# Substitutions in a minibinder against 5-formyltetrahydrofolate cyclo-ligase

The binder covered a helical surface near the N terminus of 5-formyltetrahydrofolate cyclo-ligase from an unclassified Bifidobacterium. An alanine and a valine formed a small nonpolar patch there, bordered by histidines, a glutamine and charged side chains. All structures and binding effects described here were predicted, and none was measured.

Target sequence: MNDKAEKIDAHKQVMRHEAIRIRKEIGEGERAEAGERLGKLAASLVNNSPTVDLKPGDSAAAYVSMGTEVPTFELLDTLVQRGLRMLVPRLGKGRDIGWSEYDGKTGLRQMPHTATGGLRPAEPEGEILGPEAIADAKIVFIPAFAIDLDGTRLGRGGGWYDQVLGLCREDALKIGVCWDREFIDHHHAVPREEHDIPVDVIMTDKRIITI

Starting minibinder, 67 residues: MSAEEESERQIELFQDIVEDLLETYRDDEEEFRREARLILNYFLDNAPDEDQRERFRRVYREVLARF

Predicted complex (target, then binder):
């Protein structure tokens, strides 16, 4: 048990570092173009989804990209323009689950680095919503370093999104977001733990893959 | 990618990970050694030959010497 869990943890750690190394080679221009494509793909997904009927005022959740992630700013703005109530993480001082509405009009506040110098995503200044706000979201966009054909995703390792997924409404469309080369086109490629909740759709900077 | 390029890439990846662990556990040598050994074992288990395994061990020892 402990030996198997330790090997899985080591494997995940290696995969995260490998993804980060490759991402650092992506230039600013290519990153900006990827963000634009992601916005168009998000619009296409919500316009054409056979399983989710989104209307103005419905809630969706996404995130404010940071560092080497595919930029999400175009995605966020596009979905707000579609009339969706967009929730993004509001972490406050800790790692608690919280949300605020992104409205595209109010700026985002840069958060101070953690005590150890780690990056934090920018946050809206508005009302702080508790963890249960995610239960209203019909679509949830989730970042990943890798996603395989089972919909198993590799996150940052803190378990934040694993907890978020447990709070989602059962019929929420869960969309994993990564760079196209981080999609692994076969099963059982991302180490999976017993309670991991898979995503339903993979969205890369180039395409949408329905599992 | 050539075998030589892949071997060098793996050395660099290993070094990056262990350097990050050193920074993370600057004040806890016991925990650093435990985590770094797990990473080392991962790379040793996946190395193509003994020459590459010895390269991983050398990097490991060099990083430990900086503690």
């Amino acid at each position: 048990m402990n030996d198997k869990a330790e090997k899985i943890d080591a494997h995940k750690q290696v995969m995260r570092h490998e993804a980060i190394r490759i991402r650092k080679e992506i230039g600013e221009g290519e990153r900006a173009e990827a963000g634009e494509r992601l916005g168009k793909l998000a619009a296409s997904l919500v316009n054409n989804s056979p399983t989710v009927d989104l209307k103005p005022g419905d809630s969706a959740a996404a995130y404010v990209s940071m560092g080497t992630e595919v930029p999400t700013f175009e995605l966020l703005d596009t979905l707000v323009q579609r009339g969706l109530r967009m929730l993004v993480p509001r972490l406050g001082k800790g790692r608690d689950i919280g949300w605020s509405e992104y409205d595209g009009k109010t700026g985002l506040r840069q958060m101070p680095h953690t005590a150890t110098g780690g990056l934090r995503p920018a946050e809206p200044e508005g009302e702080i919503l508790g963890p249960e706000a995610i239960a209203d979201a019909k679509i949830v966009f989730i970042p990943a370093f890798a996603i395989d054909l089972d919909g198993t995703r590799l996150g940052r390792g803190g378990g934040w999104y694993d907890q978020v997924l447990g709070l989602c409404r059962e019929d929420a469309l869960k969309i994993g977001v990564c760079w196209d080369r981080e999609f692994i086109d076969h099963h059982h490629a991302v180490p999976r733990e017993e309670h991991d909740i898979p995503v339903d759709v993979i969205m890369t900077d180039k395409r949408i893959i329905t599992i | 990618m050539s075998a030589e390029e892949e071997s060098e890439r793996q050395i660099e990846l290993f070094q990056d990970i262990v350097e990050d662990l050193l920074e993370t556990y600057r004040d806890d040598e016991e925990e650093f050694r435990r985590e770094a050994r797990l990473i080392l074992n991962y790379f040793l288990d996946n190395a193509p030959d003994e020459d590459q395994r010895e390269r991983f061990r050398r990097v490991y020892r060099e990083v430990l010497a900086r503690f």

The binder's first helix lay against the target from Val14 to Arg21, and its second covered the stretch from Glu6 to Val14. Each step made one substitution in the running best, initially the starting design.

## Step 1: Ile17 to Val

Binder Ile17, in the first helix, rested against target Val14 and His17. Shortening it to valine was expected to reduce affinity greatly, so isoleucine stayed. Valine still reached target His17 but no longer Val14, and several other contacts rearranged. The missing methyl group probably helped fill the space over the nonpolar patch.

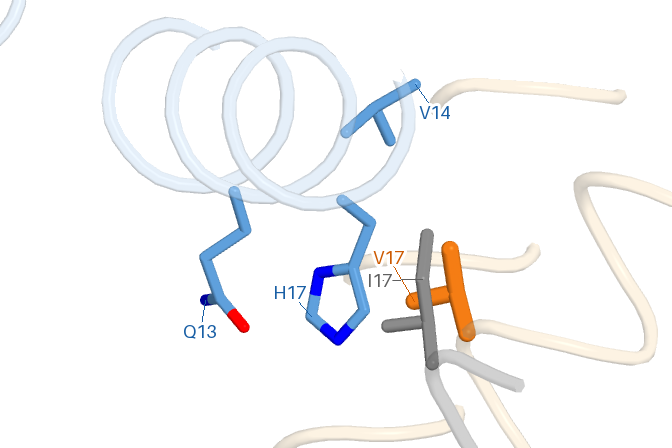
Binder Ile17 to Val, with the old side chain in gray, the new one in orange, and target Gln13, Val14 and His17 in blue. Only one of the repeated predictions is pictured each time, with dashes for its possible hydrogen bonds; the text follows the consensus of the predictions, so the two can differ.

## Step 2: Arg9 to Tyr

Binder Arg9, early in the first helix, formed a salt bridge with target Glu18. Tyrosine was expected to enhance affinity, and this design became the running best. The new residue both hydrogen-bonded to that glutamate and lay against it. A rigid ring offering surface contact along with a polar partner may have been worth more than a flexible ion pair.

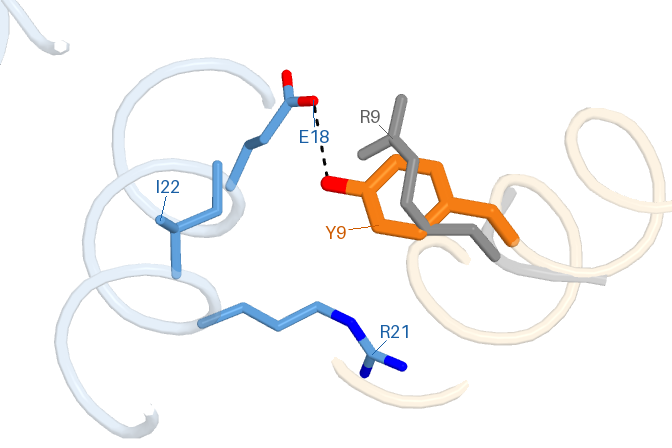
Binder Arg9 to Tyr, with target Glu18, Arg21 and Ile22.

## Step 3: Glu35 to Gln

In the second helix, binder Glu35 only grazed target Gln13. Exchanging its carboxylate for an amide was expected to enhance affinity, and Gln35 joined Tyr9 in the running best. The glutamine hydrogen-bonded to target Gln13. An amide can both donate and accept hydrogen bonds and sheds water more easily than a charged group, which likely suited this neutral partner.

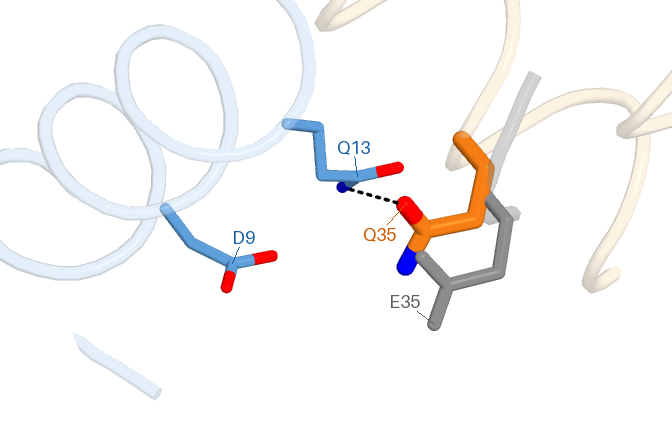
Binder Glu35 to Gln, with target Asp9 and Gln13.

## Step 4: Tyr42 to Lys

Binder Tyr42, in the second helix, lay across target His11 and Val14. Lysine was expected to reduce affinity sharply and was not kept. The complex could not be modelled reliably, leaving the new contacts unknown. Plausibly, a thin, charged chain could not replace the ring's broad surface.

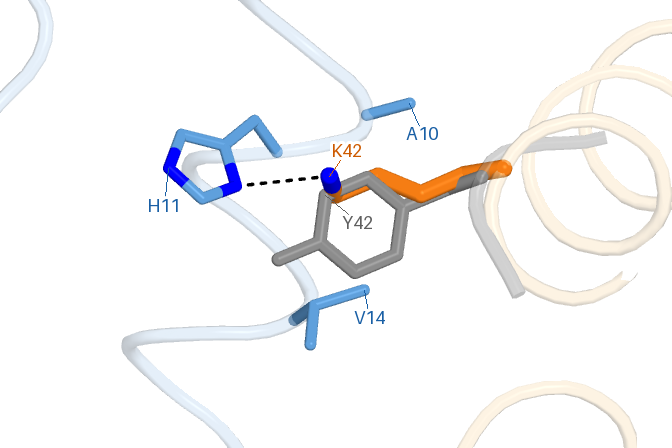
Binder Tyr42 to Lys, with target Ala10, His11 and Val14.

## Step 5: Gln52 to Glu

Binder Gln52 sat in the third helix and had no consistent contact with the target. With glutamate, predicted affinity was essentially unchanged, and the running best stood. The new side chain found no partner either, so its charge was probably too remote to matter.

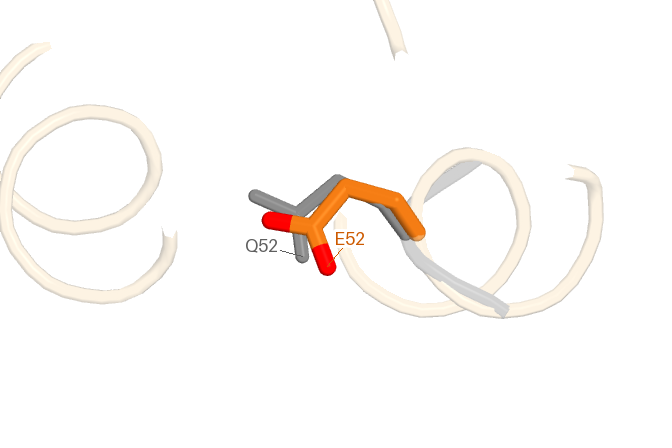
Binder Gln52 to Glu, with the old binder superimposed on the new pose and no target residue near enough to draw.

## Step 6: Arg34 to Lys

Binder Arg34, in the second helix, made a salt bridge with target Glu6. Lysine was expected to leave affinity about the same, and arginine was retained. The shorter side chain merely brushed the glutamate, suggesting that this bridge at the end of the site contributed little.

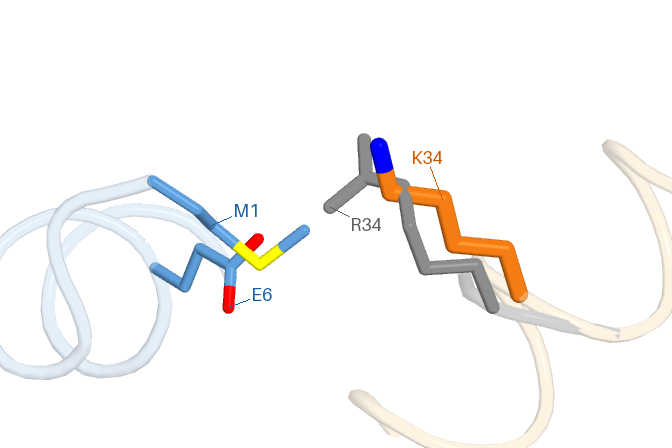
Binder Arg34 to Lys, with target Met1 and Glu6.

## Step 7: Tyr42 to Glu

Glutamate replaced the binder ring that covered target His11 and Val14. A large reduction in affinity was expected, so tyrosine remained. Glu42 touched and hydrogen-bonded to target His11, while binder Asp45 gained a salt bridge to target Lys7. The contact from position 42 to target Val14 was gone, however, and the new polar interactions apparently could not make up for the lost aromatic packing.

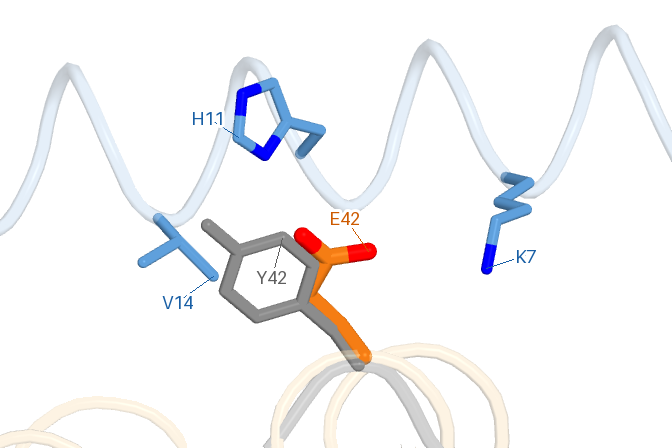
Binder Tyr42 to Glu, with target Lys7, His11 and Val14.

## Step 8: Leu13 to Lys

Binder Leu13, in the first helix, nestled against target His17 and Glu18. Lysine was expected to reduce affinity and was set aside. It lay along target Glu18 and formed a salt bridge there, but lost target His17, and binder Tyr9 stopped packing against the glutamate. The added ion pair seemed to come at the cost of a close fit.

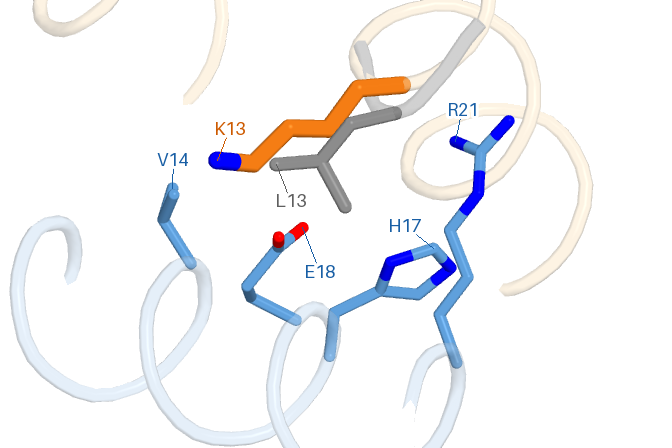
Binder Leu13 to Lys, with target Val14, His17, Glu18 and Arg21.

## Step 9: Leu13 to Ile

The same binder leucine, contacting target His17 and Glu18, was changed to its isomer. This was expected to reduce affinity greatly, and leucine stayed. Isoleucine kept both partners and also reached target Arg21, but the hydrogen bonds from binder Tyr9 and Gln35 disappeared. Branching next to the backbone may have shifted how the binder sat, a cost that added contacts elsewhere did not repay.

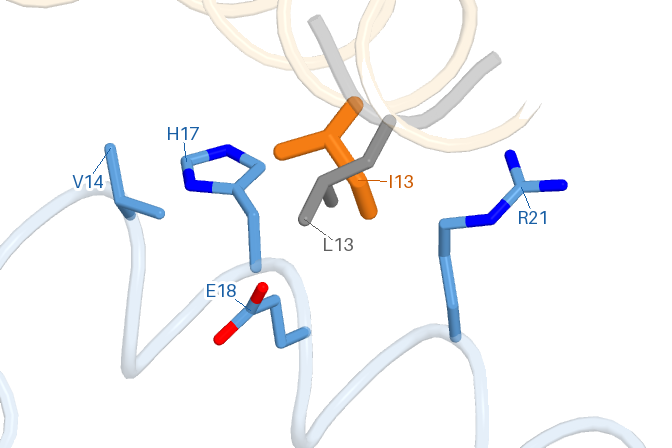
Binder Leu13 to Ile, with target Val14, His17, Glu18 and Arg21.

## Step 10: Leu38 to Met

Binder Leu38, in the second helix, leaned on target Glu6. Methionine made no appreciable difference to predicted affinity and was not adopted. It touched both Glu6 and Asp9 of the target, and binder Tyr42 gained contact with target Ala10. Extra reach along this acidic edge appeared to bring little benefit.

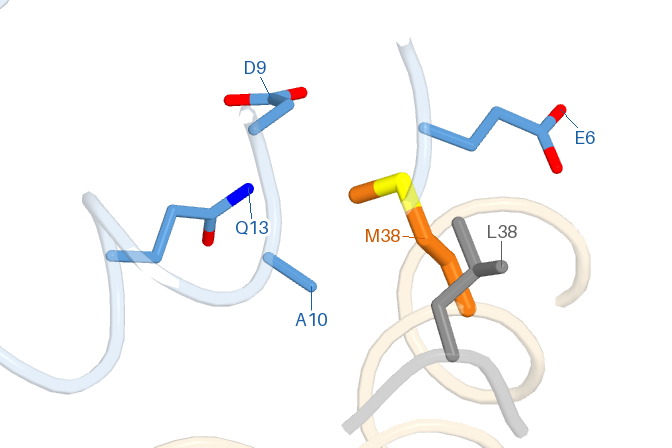
Binder Leu38 to Met, with target Glu6, Asp9, Ala10 and Gln13.

## Step 11: Val18 to Leu

Binder Val18 belonged to the first helix and made no lasting contact with the target. Affinity was expected to hold steady with leucine, so the running best kept valine. The larger residue did not engage the target either, which probably accounted for the neutral result.

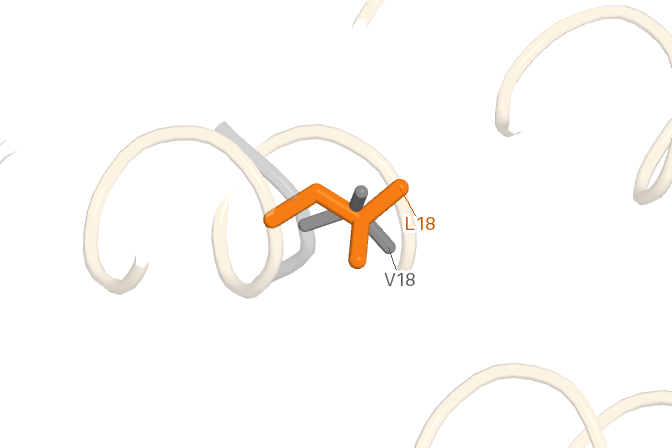
Binder Val18 to Leu, with no target residue close enough to show.

## Step 12: Ile39 to Thr

Binder Ile39, in the second helix, fitted against target Ala10 and Gln13. Threonine was expected to reduce affinity and was not carried forward. It made no persistent target contact, and binder Gln35 lost its hydrogen bond to target Gln13. The smaller, more polar side chain likely failed to fill the space that isoleucine had occupied.

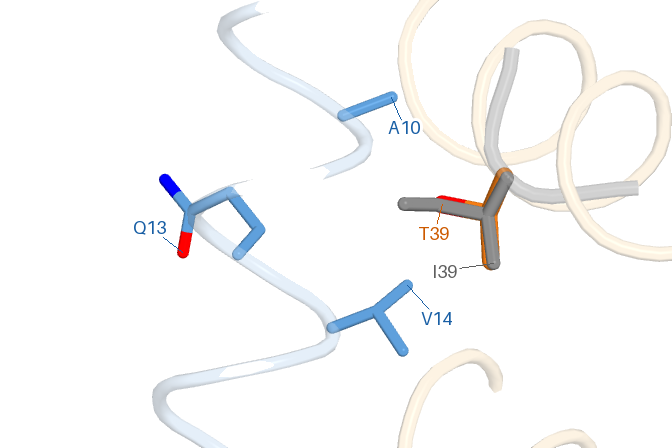
Binder Ile39 to Thr, with target Ala10, Gln13 and Val14.

## Step 13: Gln35 to Met

Methionine replaced binder Gln35, the hydrogen-bond partner of target Gln13. The substitution was expected to reduce affinity, so glutamine remained. Methionine only skimmed target Asp9 and Gln13. Together with the earlier glutamate, this suggested that the position needed the amide, and that similar length was not enough.

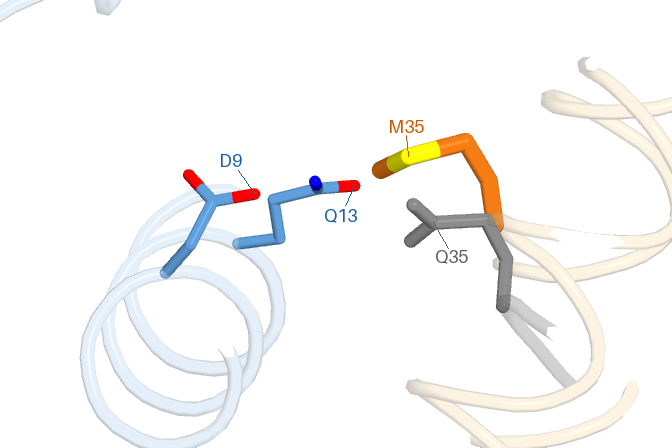
Binder Gln35 to Met, with target Asp9 and Gln13.

## Step 14: Leu21 to Gln

Binder Leu21, in the first helix, made only glancing contact with target Gln13. Little change in affinity was expected from glutamine, and leucine was retained. The new amide did hydrogen-bond to target Gln13. That bond may simply have offset the interactions with water given up to form it.

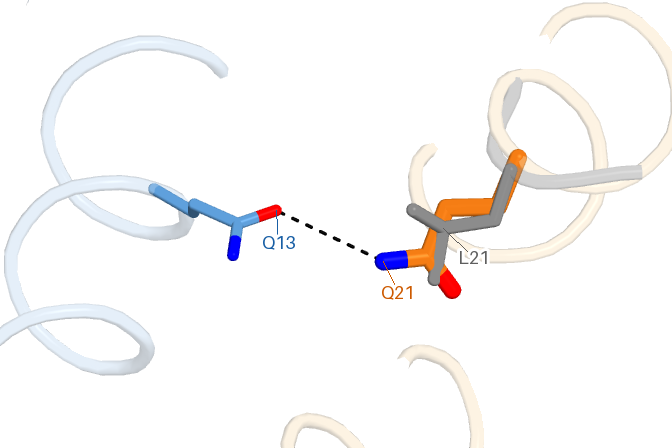
Binder Leu21 to Gln, with target Gln13.

## Step 15: Ile39 to Leu

Binder Ile39, seated on target Ala10 and Gln13, was exchanged for leucine. This was expected to reduce affinity severely, and the running best was unchanged. Leucine made only faint contact with target Ala10 and Val14. Because the isomers share size and nonpolar character, the loss pointed to a need for isoleucine's particular shape.

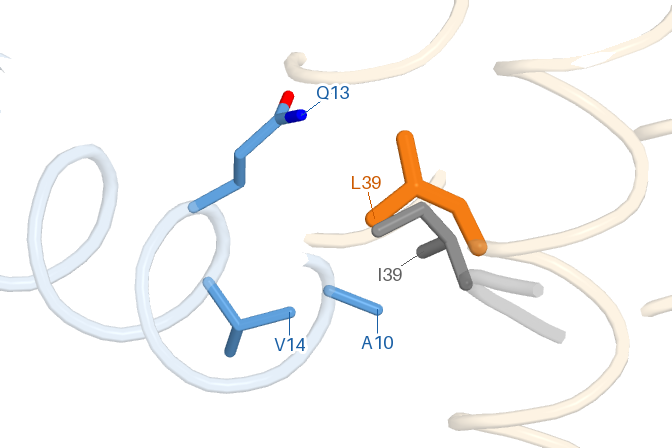
Binder Ile39 to Leu, with target Ala10, Gln13 and Val14.

## Step 16: Tyr42 to Arg

Arginine took the place of binder Tyr42 over target His11 and Val14. It was expected to reduce affinity by a wide margin and was discarded. No dependable binding arrangement emerged, so its contacts could not be read. As with lysine and glutamate, a charged chain seemed a poor replacement for a ring beside the target's valine.

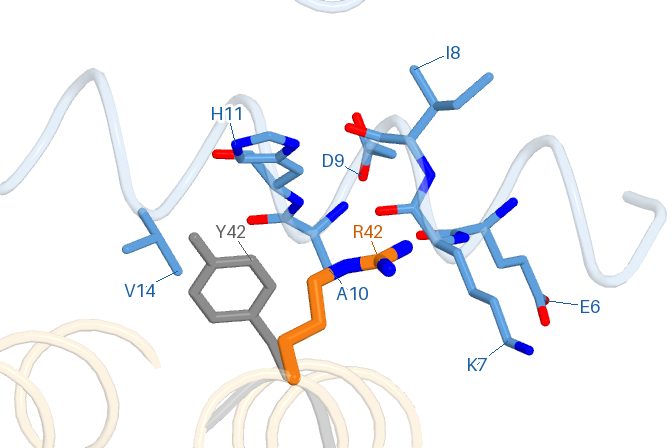
Binder Tyr42 to Arg, superimposed on the earlier design's pose, with target residues including Ala10, His11 and Val14.

## Step 17: Phe43 to Tyr

Binder Phe43, in the second helix, pressed against target Val14. Adding a hydroxyl was expected to have little effect on affinity, and phenylalanine stayed. Tyrosine preserved the contact, presumably through the ring that both residues share.

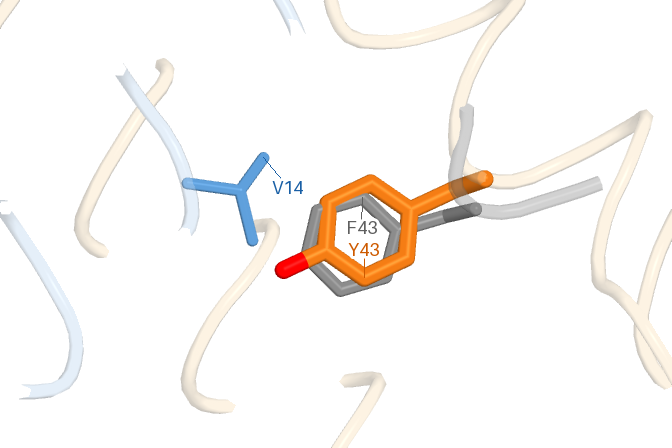
Binder Phe43 to Tyr, with target Val14.

## Step 18: Leu38 to His

Histidine replaced binder Leu38 where it met target Glu6. The change was expected to reduce affinity and was not kept. Histidine touched and hydrogen-bonded to that glutamate, while binder Arg34 lost its salt bridge to it. Since losing the bridge had been tolerated in step 6, the contacts did not fully explain the result. The position may prefer a nonpolar chain such as leucine or methionine.

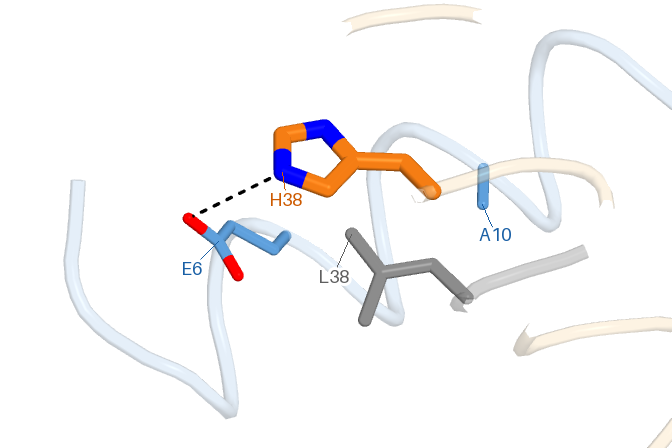
Binder Leu38 to His, with target Glu6 and Ala10.

## The resulting design

The best design overall carried Arg9 to Tyr and Glu35 to Gln. Together they were expected to enhance affinity over the starting binder, and the interface was modelled with confidence.

Final sequence: MSAEEESEYQIELFQDIVEDLLETYRDDEEEFRRQARLILNYFLDNAPDEDQRERFRRVYREVLARF

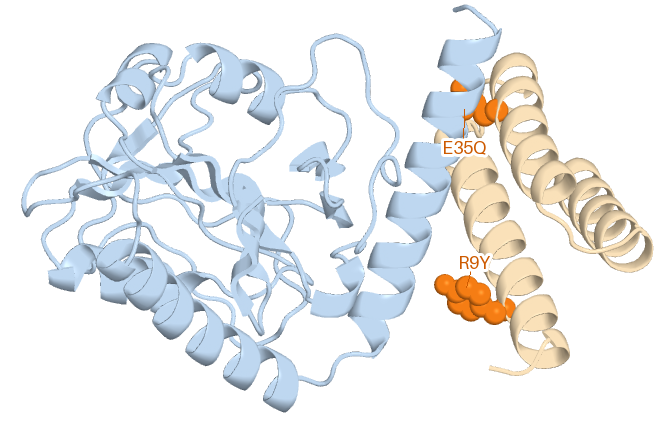
The whole final complex, with the target in pale blue, the binder in pale orange, and the substituted Tyr9 and Gln35 side chains as orange spheres.

## What this target wants from a binder

The predictions favored closely fitted packing along the target helix. Binder Ile17 and the ring of Tyr42 covered target Val14 and the flanking histidines, binder Ile39 met target Ala10 and Gln13, and binder Leu13 met target His17 and Glu18. Either phenylalanine or tyrosine served at binder position 43.

Around this core, they favored neutral hydrogen-bonding residues: tyrosine at binder position 9 for target Glu18, and glutamine at 35 for target Gln13. Binder position 38 accepted leucine or methionine better than histidine, while the substitutions tried at 18, 21, 34 and 52 made little difference.

The changes to avoid, by these predictions, were placing a charge at binder position 13 or 42, shortening the isoleucine at 17 or 39, and interchanging leucine and isoleucine at 13 or 39. A new hydrogen bond or salt bridge did not preserve predicted affinity when core packing was lost.